# A minibinder for ribosomal protein bL21

The target is bL21 from Holospora, a protein of the large ribosomal subunit.

Target sequence, possibly a single domain: MYTVLKTGGKQYRVEQGRFLDVERLPCSVGDVLNLDGWSIQLEGAVLPAKILAVSLGEIKSKKVLIFKKKRRHNYRRKRGHRQVLTRVRIESIEI

Starting binder sequence: GPSPLERLKEAYRQGDVKAIMEALSAAFPVGDDDPEYLDAVLEVLPPIIEFLLARQAEEAAENQ

The site lies mostly on the target's strands. One part presents the aromatic and polar side chains of Tyr2, Gln11, Tyr12 and Arg13, and the other is largely hydrophobic, with Trp38, Ile40, Leu42 and Val46. The binder, 64 residues long, meets both with its second and third helices.

All structures and effects on binding described here are computational judgments, and none is measured. Each variant is made from the best design so far, called the incumbent, and compared with it. Edits always refer to the binder.

1. F28W and L52F enlarge binder Phe28, which rests on target Tyr2 and Arg13 and hydrogen-bonds to the latter through its backbone, and binder Leu52, which lies against target Val46. The variant shows far poorer predicted binding. It has no reliable placement on the target. One or both larger rings may fit badly, but their effects cannot be separated.

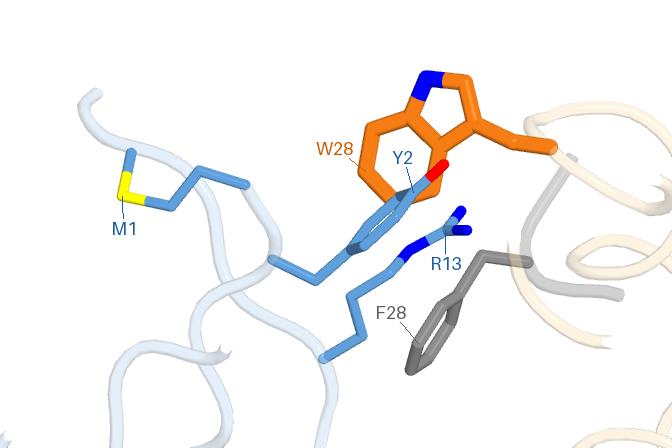
F28W laid onto the earlier design's pose, with the old side chain gray, the new one orange, and target Met1, Tyr2 and Arg13 blue. Throughout, dashed lines are the polar contacts of just the one model drawn; the text goes by what most predictions agree on, which may be fewer bonds.

2. S25G removes the side chain of Ser25, which grazes target Tyr2 and Leu42 from the binder's second helix. The result is a large predicted loss of affinity. No bound arrangement emerges with confidence. Such light contacts hardly explain this, although glycine may loosen the helix in this particular sequence.

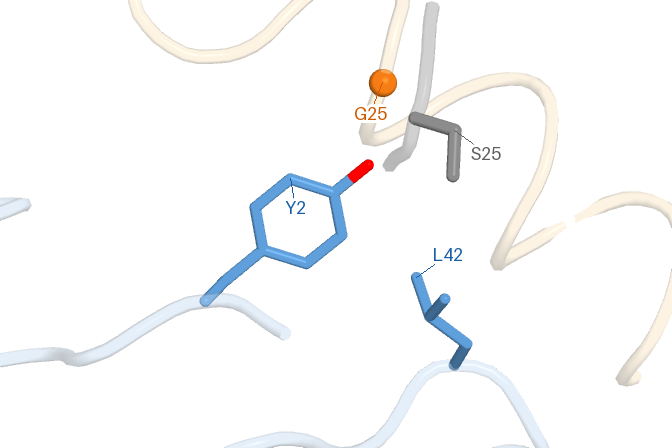
S25G beside target Tyr2 and Leu42.

3. S25G is now paired with L53K, which replaces a third-helix leucine lying on target Val46. This form of the binder is expected to grip the target far less tightly. Its position is again uncertain, so the lysine apparently cannot offset the glycine here.

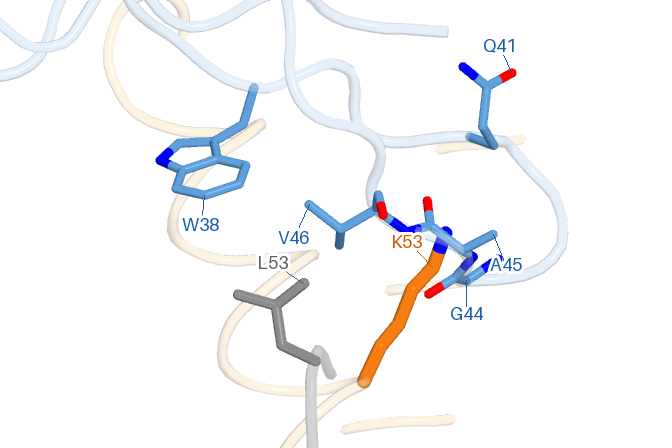
L53K laid onto the earlier design's pose, near target Trp38, Ala45 and Val46.

4. Here D33E and L42N are examined. Binder Asp33 has no lasting target contact, while binder Leu42 sits against target Gln11 and Tyr12. Modelled binding is diminished. The binder shifts, and its Asn42 meets target Lys10 and Gln11, hydrogen-bonding to the latter's backbone. Binder Val30 and Leu45 gain contacts, but the salt bridge from binder Asp32 to target Arg13 breaks, which may outweigh them.

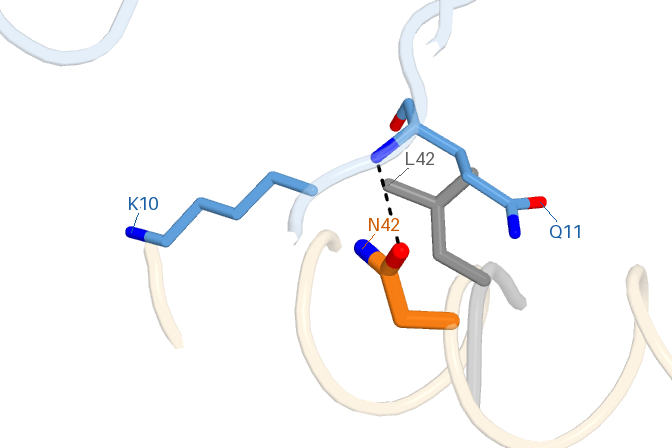
L42N with target Lys10 and Gln11, the old binder laid onto the new pose.

5. P29K replaces a proline that brushes target Tyr2 and Arg13, and L53K replaces the leucine on target Val46. The variant shows better predicted binding and becomes the incumbent. Binder Lys29 has no steady partner, while Lys53 keeps the Val46 contact, probably through its hydrocarbon stem. Binder Leu24 now reaches target Ile40 and binder Ser25 hydrogen-bonds to target Tyr2, though the binder's Phe28 loses its backbone bond and its Gln56 some packing. Removing proline may let the second helix settle differently, but neither edit can be credited alone.

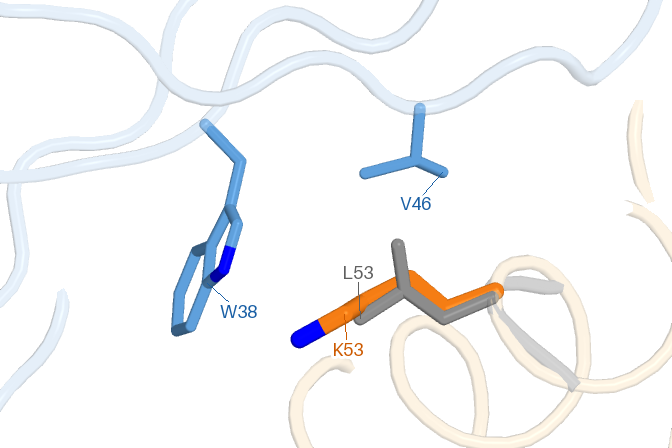
L53K with target Trp38 and Val46.

6. L38E places an acid in the third helix, where binder Leu38 leans on target Arg13. Predicted affinity rises, and the edit joins P29K and L53K in the incumbent. Glu38 preserves the packing and adds a salt bridge to the same arginine. Because this is the only edit, charge complementarity is the likely reason.

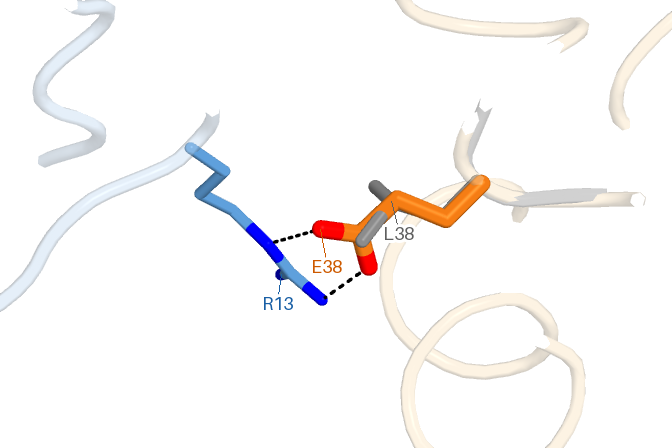
L38E beside target Arg13.

7. D32Y replaces the aspartate paired with target Arg13, and L45F enlarges a leucine that only skims target Val4 and Ile40. This form is predicted to hold the target much less tightly. Binder Phe45 presses on both hydrophobic residues, but Tyr32 finds no stable partner and binder Leu24 leaves target Ile40. The lost salt bridge, crowding by the phenyl ring, or both may be responsible.

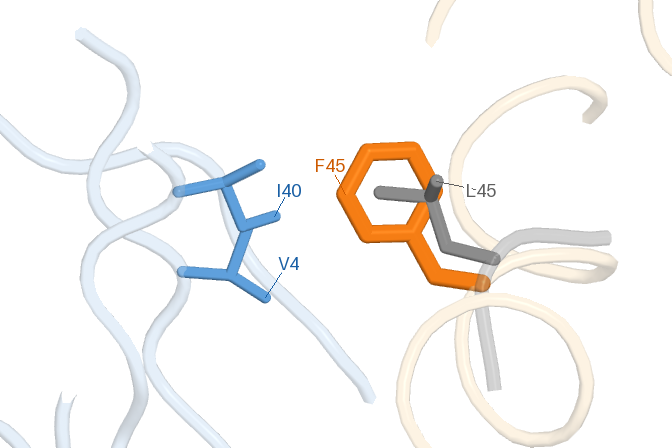
L45F with target Val4 and Ile40.

8. F28R and G31Q are examined together. In the incumbent, binder Phe28 covers target Tyr2 and Arg13, with its backbone bond present again, and binder Gly31 lightly touches Arg13. Computed binding is sharply diminished. Gln31 contacts both target residues and hydrogen-bonds to Tyr2, while Arg28 stays on Tyr2 but brings a positive charge near Arg13. Repulsion is a plausible cost, as is the loss of the hydrogen bond from binder Ser25.

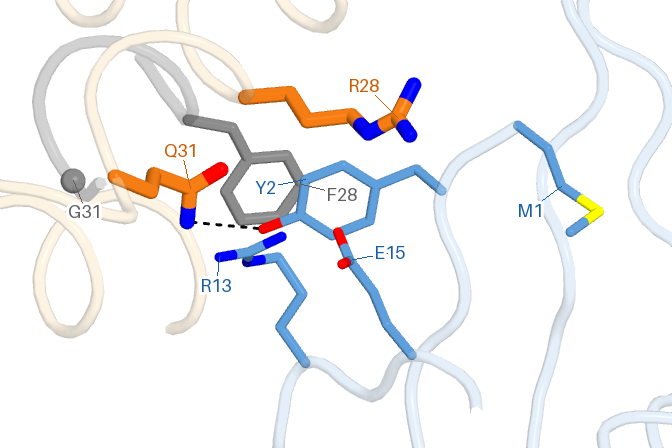
F28R and G31Q with target Met1, Tyr2, Arg13 and Glu15.

9. L42F enlarges the leucine on target Gln11 and Tyr12, while I49V shortens the isoleucine on target Trp38 and Ile40. The variant shows much poorer predicted binding. Binder Phe42 touches target Val4, Gln11 and Arg13, and binder Val49 keeps Trp38 but trades Ile40 for Val46. Binder Leu24 and Pro46 also lose contacts, suggesting that the redistributed bulk seats the helices less well.

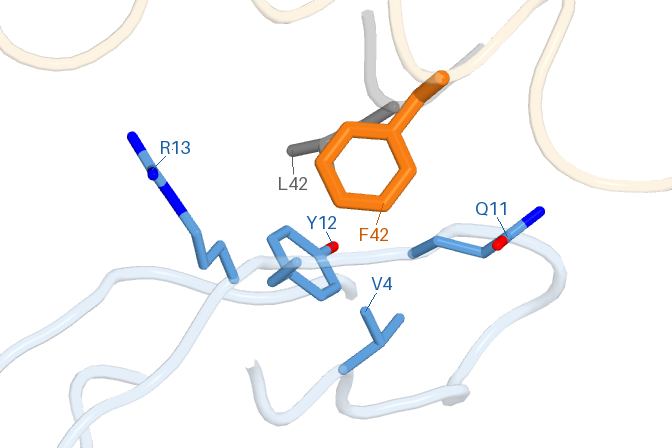
L42F among target Val4, Gln11, Tyr12 and Arg13.

10. L45R puts arginine in place of the leucine at the edge of target Val4 and Ile40. A large loss of affinity is predicted. The binder cannot be placed with confidence, probably because a long, charged side chain is costly to bury against this nonpolar patch.

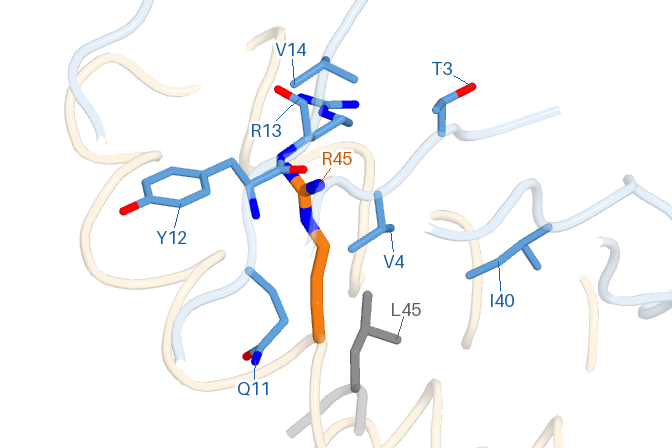
L45R laid onto the earlier design's pose, near target Val4, Tyr12, Arg13 and Ile40.

11. V30E changes a valine with no persistent target contact, and E38D shortens the glutamate that lies along target Arg13 and pairs with its charge. This form is expected to grip far less tightly. Binder Asp38 retains the salt bridge without the packing, and Glu30 remains unengaged. The shorter reach or the added charge may matter, but the contacts do not account for so large a drop.

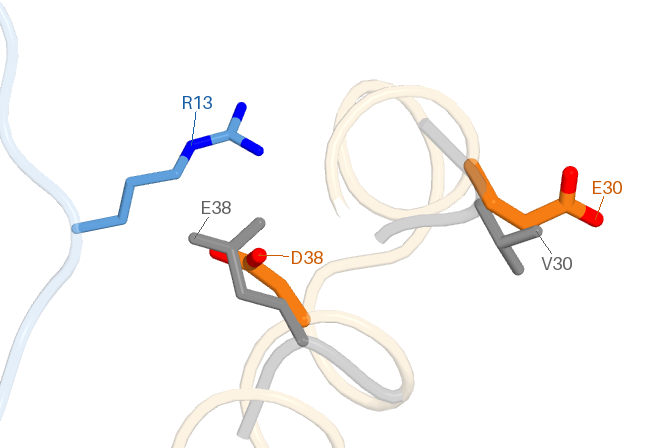
E38D and V30E with target Arg13.

12. Here L45A is examined, trimming the leucine that skims target Val4 and Ile40. Predicted binding is diminished by it. Binder Ala45 makes no steady contact, although binder Glu38 gains a salt bridge to target Arg18. Even a lightly touching leucine seems to fill useful hydrophobic space.

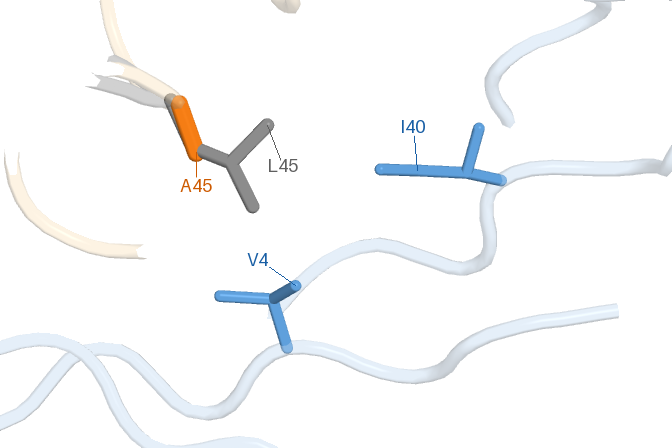
L45A with target Val4 and Ile40.

13. F28D replaces the ring on target Tyr2 and Arg13, and Q56L replaces a glutamine that touches target Ala45 and hydrogen-bonds to the backbone of target Val46. The variant shows far poorer modelled binding. Binder Asp28 forms a salt bridge with Arg13, but binder Asp32 and Glu38 lose theirs, as though the acids compete for it. Leu56 only grazes Val46, and its side chain cannot hydrogen-bond. Either change could be costly.

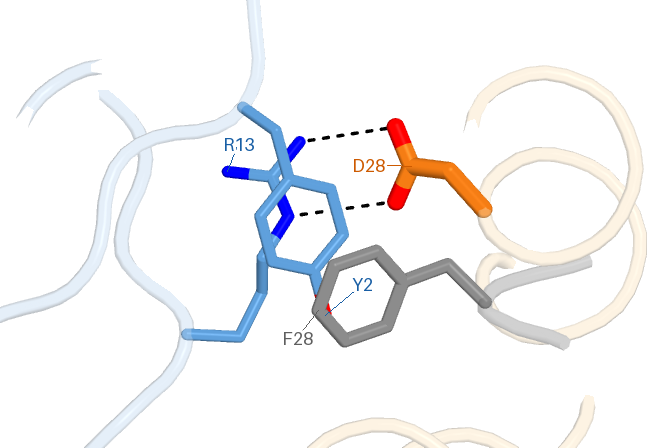
F28D beside target Tyr2 and Arg13.

14. P46T replaces the third-helix proline resting on target Gln11. Predicted affinity is about level, and the incumbent stays. Binder Thr46 keeps that contact and adds a hydrogen bond, while target Ile40 exchanges binder Leu24 for Leu45. The new bond may do little more than repay the cost of displacing water.

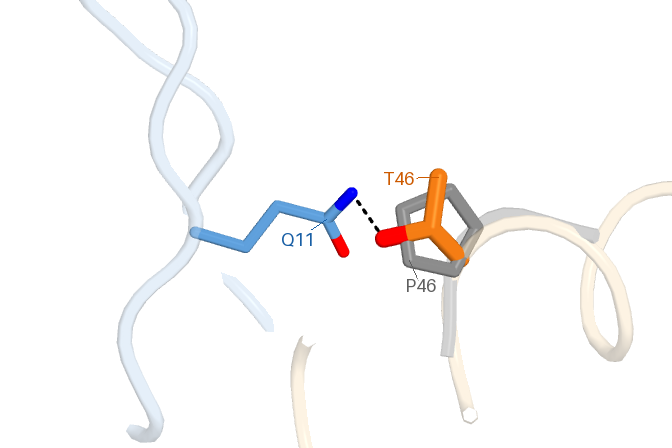
P46T beside target Gln11.

15. S25G removes the serine now hydrogen-bonded to target Tyr2, and L42N replaces the leucine on target Gln11 and Tyr12. This form is predicted to grip more tightly, and both edits enter the incumbent. Binder Asn42 lies on Tyr12 and hydrogen-bonds to the backbone of target Arg13. Gly25 hardly touches Tyr2, but binder Met21 now reaches it. Binder Glu38 moves from target Arg13 to Arg18, and binder Asp32 comes near the like charge of target Glu15. The backbone bond and closer packing may explain the gain. Both edits appeared in earlier losing variants, so their value seems to depend on the surrounding sequence.

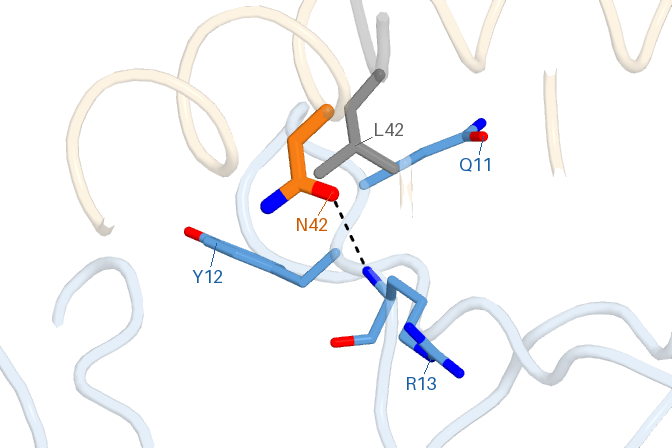
L42N with target Gln11, Tyr12 and Arg13.

16. F28E and L52N put polar side chains where binder Phe28 covers target Tyr2 and Arg13 and binder Leu52 meets target Val46. Computed binding is greatly diminished. The binder lies in a different place, with its Glu28 on target Ile59 and its Asn52 hydrogen-bonded to the backbone of target Gly30. Removing hydrophobic contacts from both parts of the site probably leaves too little to hold it there.

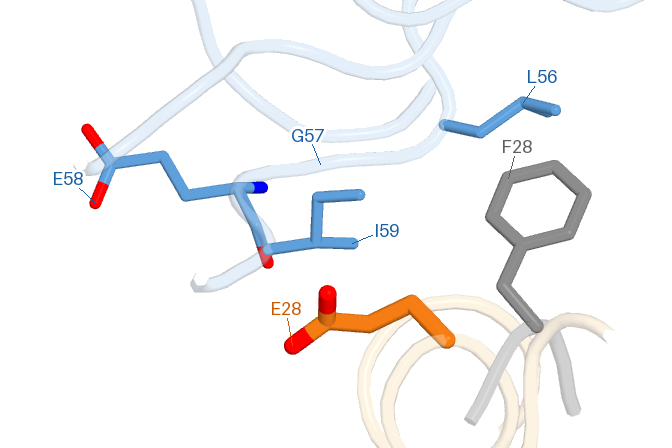
F28E with target Leu56, Gly57, Glu58 and Ile59, the old binder laid onto the new pose.

17. L24Y enlarges a second-helix leucine that now only brushes target Tyr2 and Ile40. The variant shows much poorer predicted binding. Yet binder Tyr24 settles against both residues, binder Asp32 gains a salt bridge to target Arg18, and binder Leu45 reaches target Tyr12. These contacts do not explain the loss, though strain from the larger ring is possible.

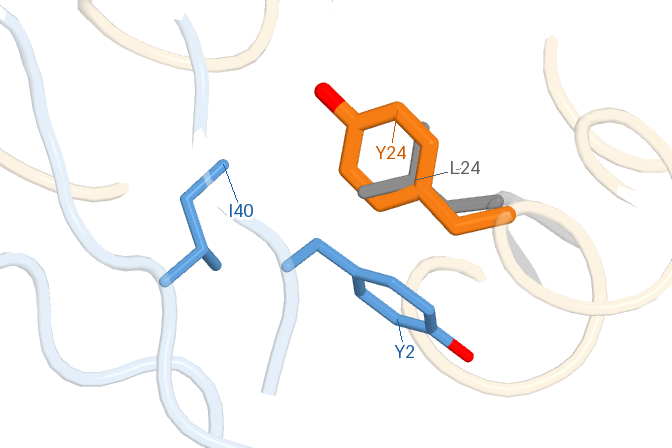
L24Y with target Tyr2 and Ile40.

18. E38L and N42L restore the starting leucines, replacing the glutamate paired with target Arg18 and the asparagine that touches target Tyr12 and bonds to the Arg13 backbone. Predicted affinity falls. Binder Leu38 has no steady partner, binder Leu42 returns to target Gln11 and Tyr12, and binder Met21 and Leu45 lose contacts. The two polar residues appear useful together, though their separate shares are unknown.

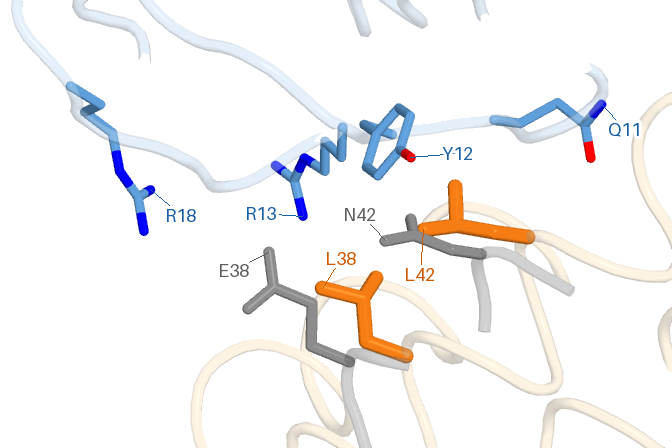
N42L and E38L with target Gln11, Tyr12, Arg13 and Arg18.

The best design overall is variant 15, which carries S25G, P29K, L38E, L42N and L53K. It is predicted to bind far better than the starting design, and its interface is modelled with confidence.

Final binder sequence: GPSPLERLKEAYRQGDVKAIMEALGAAFKVGDDDPEYEDAVNEVLPPIIEFLKARQAEEAAENQ

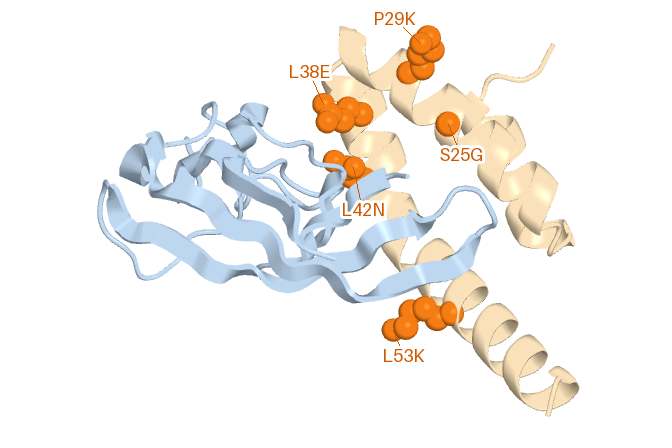
The whole final complex, with the target pale blue, the binder pale orange, and side chains that differ from the start as orange spheres.

The predictions favor a binder that covers the target's hydrophobic surface with aliphatic side chains. Binder Met21 lies on target Tyr2, Ile40, Leu42 and Gly44, binder Ile49 on target Val4, Trp38 and Ile40, and binder Leu52 and Lys53 on target Val46. At binder position 45, facing target Val4, leucine fares better than either alanine or arginine. Phenylalanine is favored at binder position 28, over target Tyr2 and Arg13: every replacement fares much worse, although each comes with a second edit.

Around this packing, the predictions favor acids at binder positions 32 and 38 to meet target Arg13 and Arg18, with the clearest evidence for glutamate at 38. The best design also offers amides to the target's backbone from binder Asn42 and Gln56. Binder position 46 accepts proline or threonine, while Gly25 and Asn42 are favored only as a pair added to P29K, L38E and L53K.

The changes to avoid, on these predictions, are tyrosine at binder position 24 and a charged or very small residue at 45. Paired edits argue less directly against larger rings at 28, 42, 45 and 52, and against either charge at 28. Added contacts alone are a poor guide on this surface, since several variants gain them while losing predicted affinity.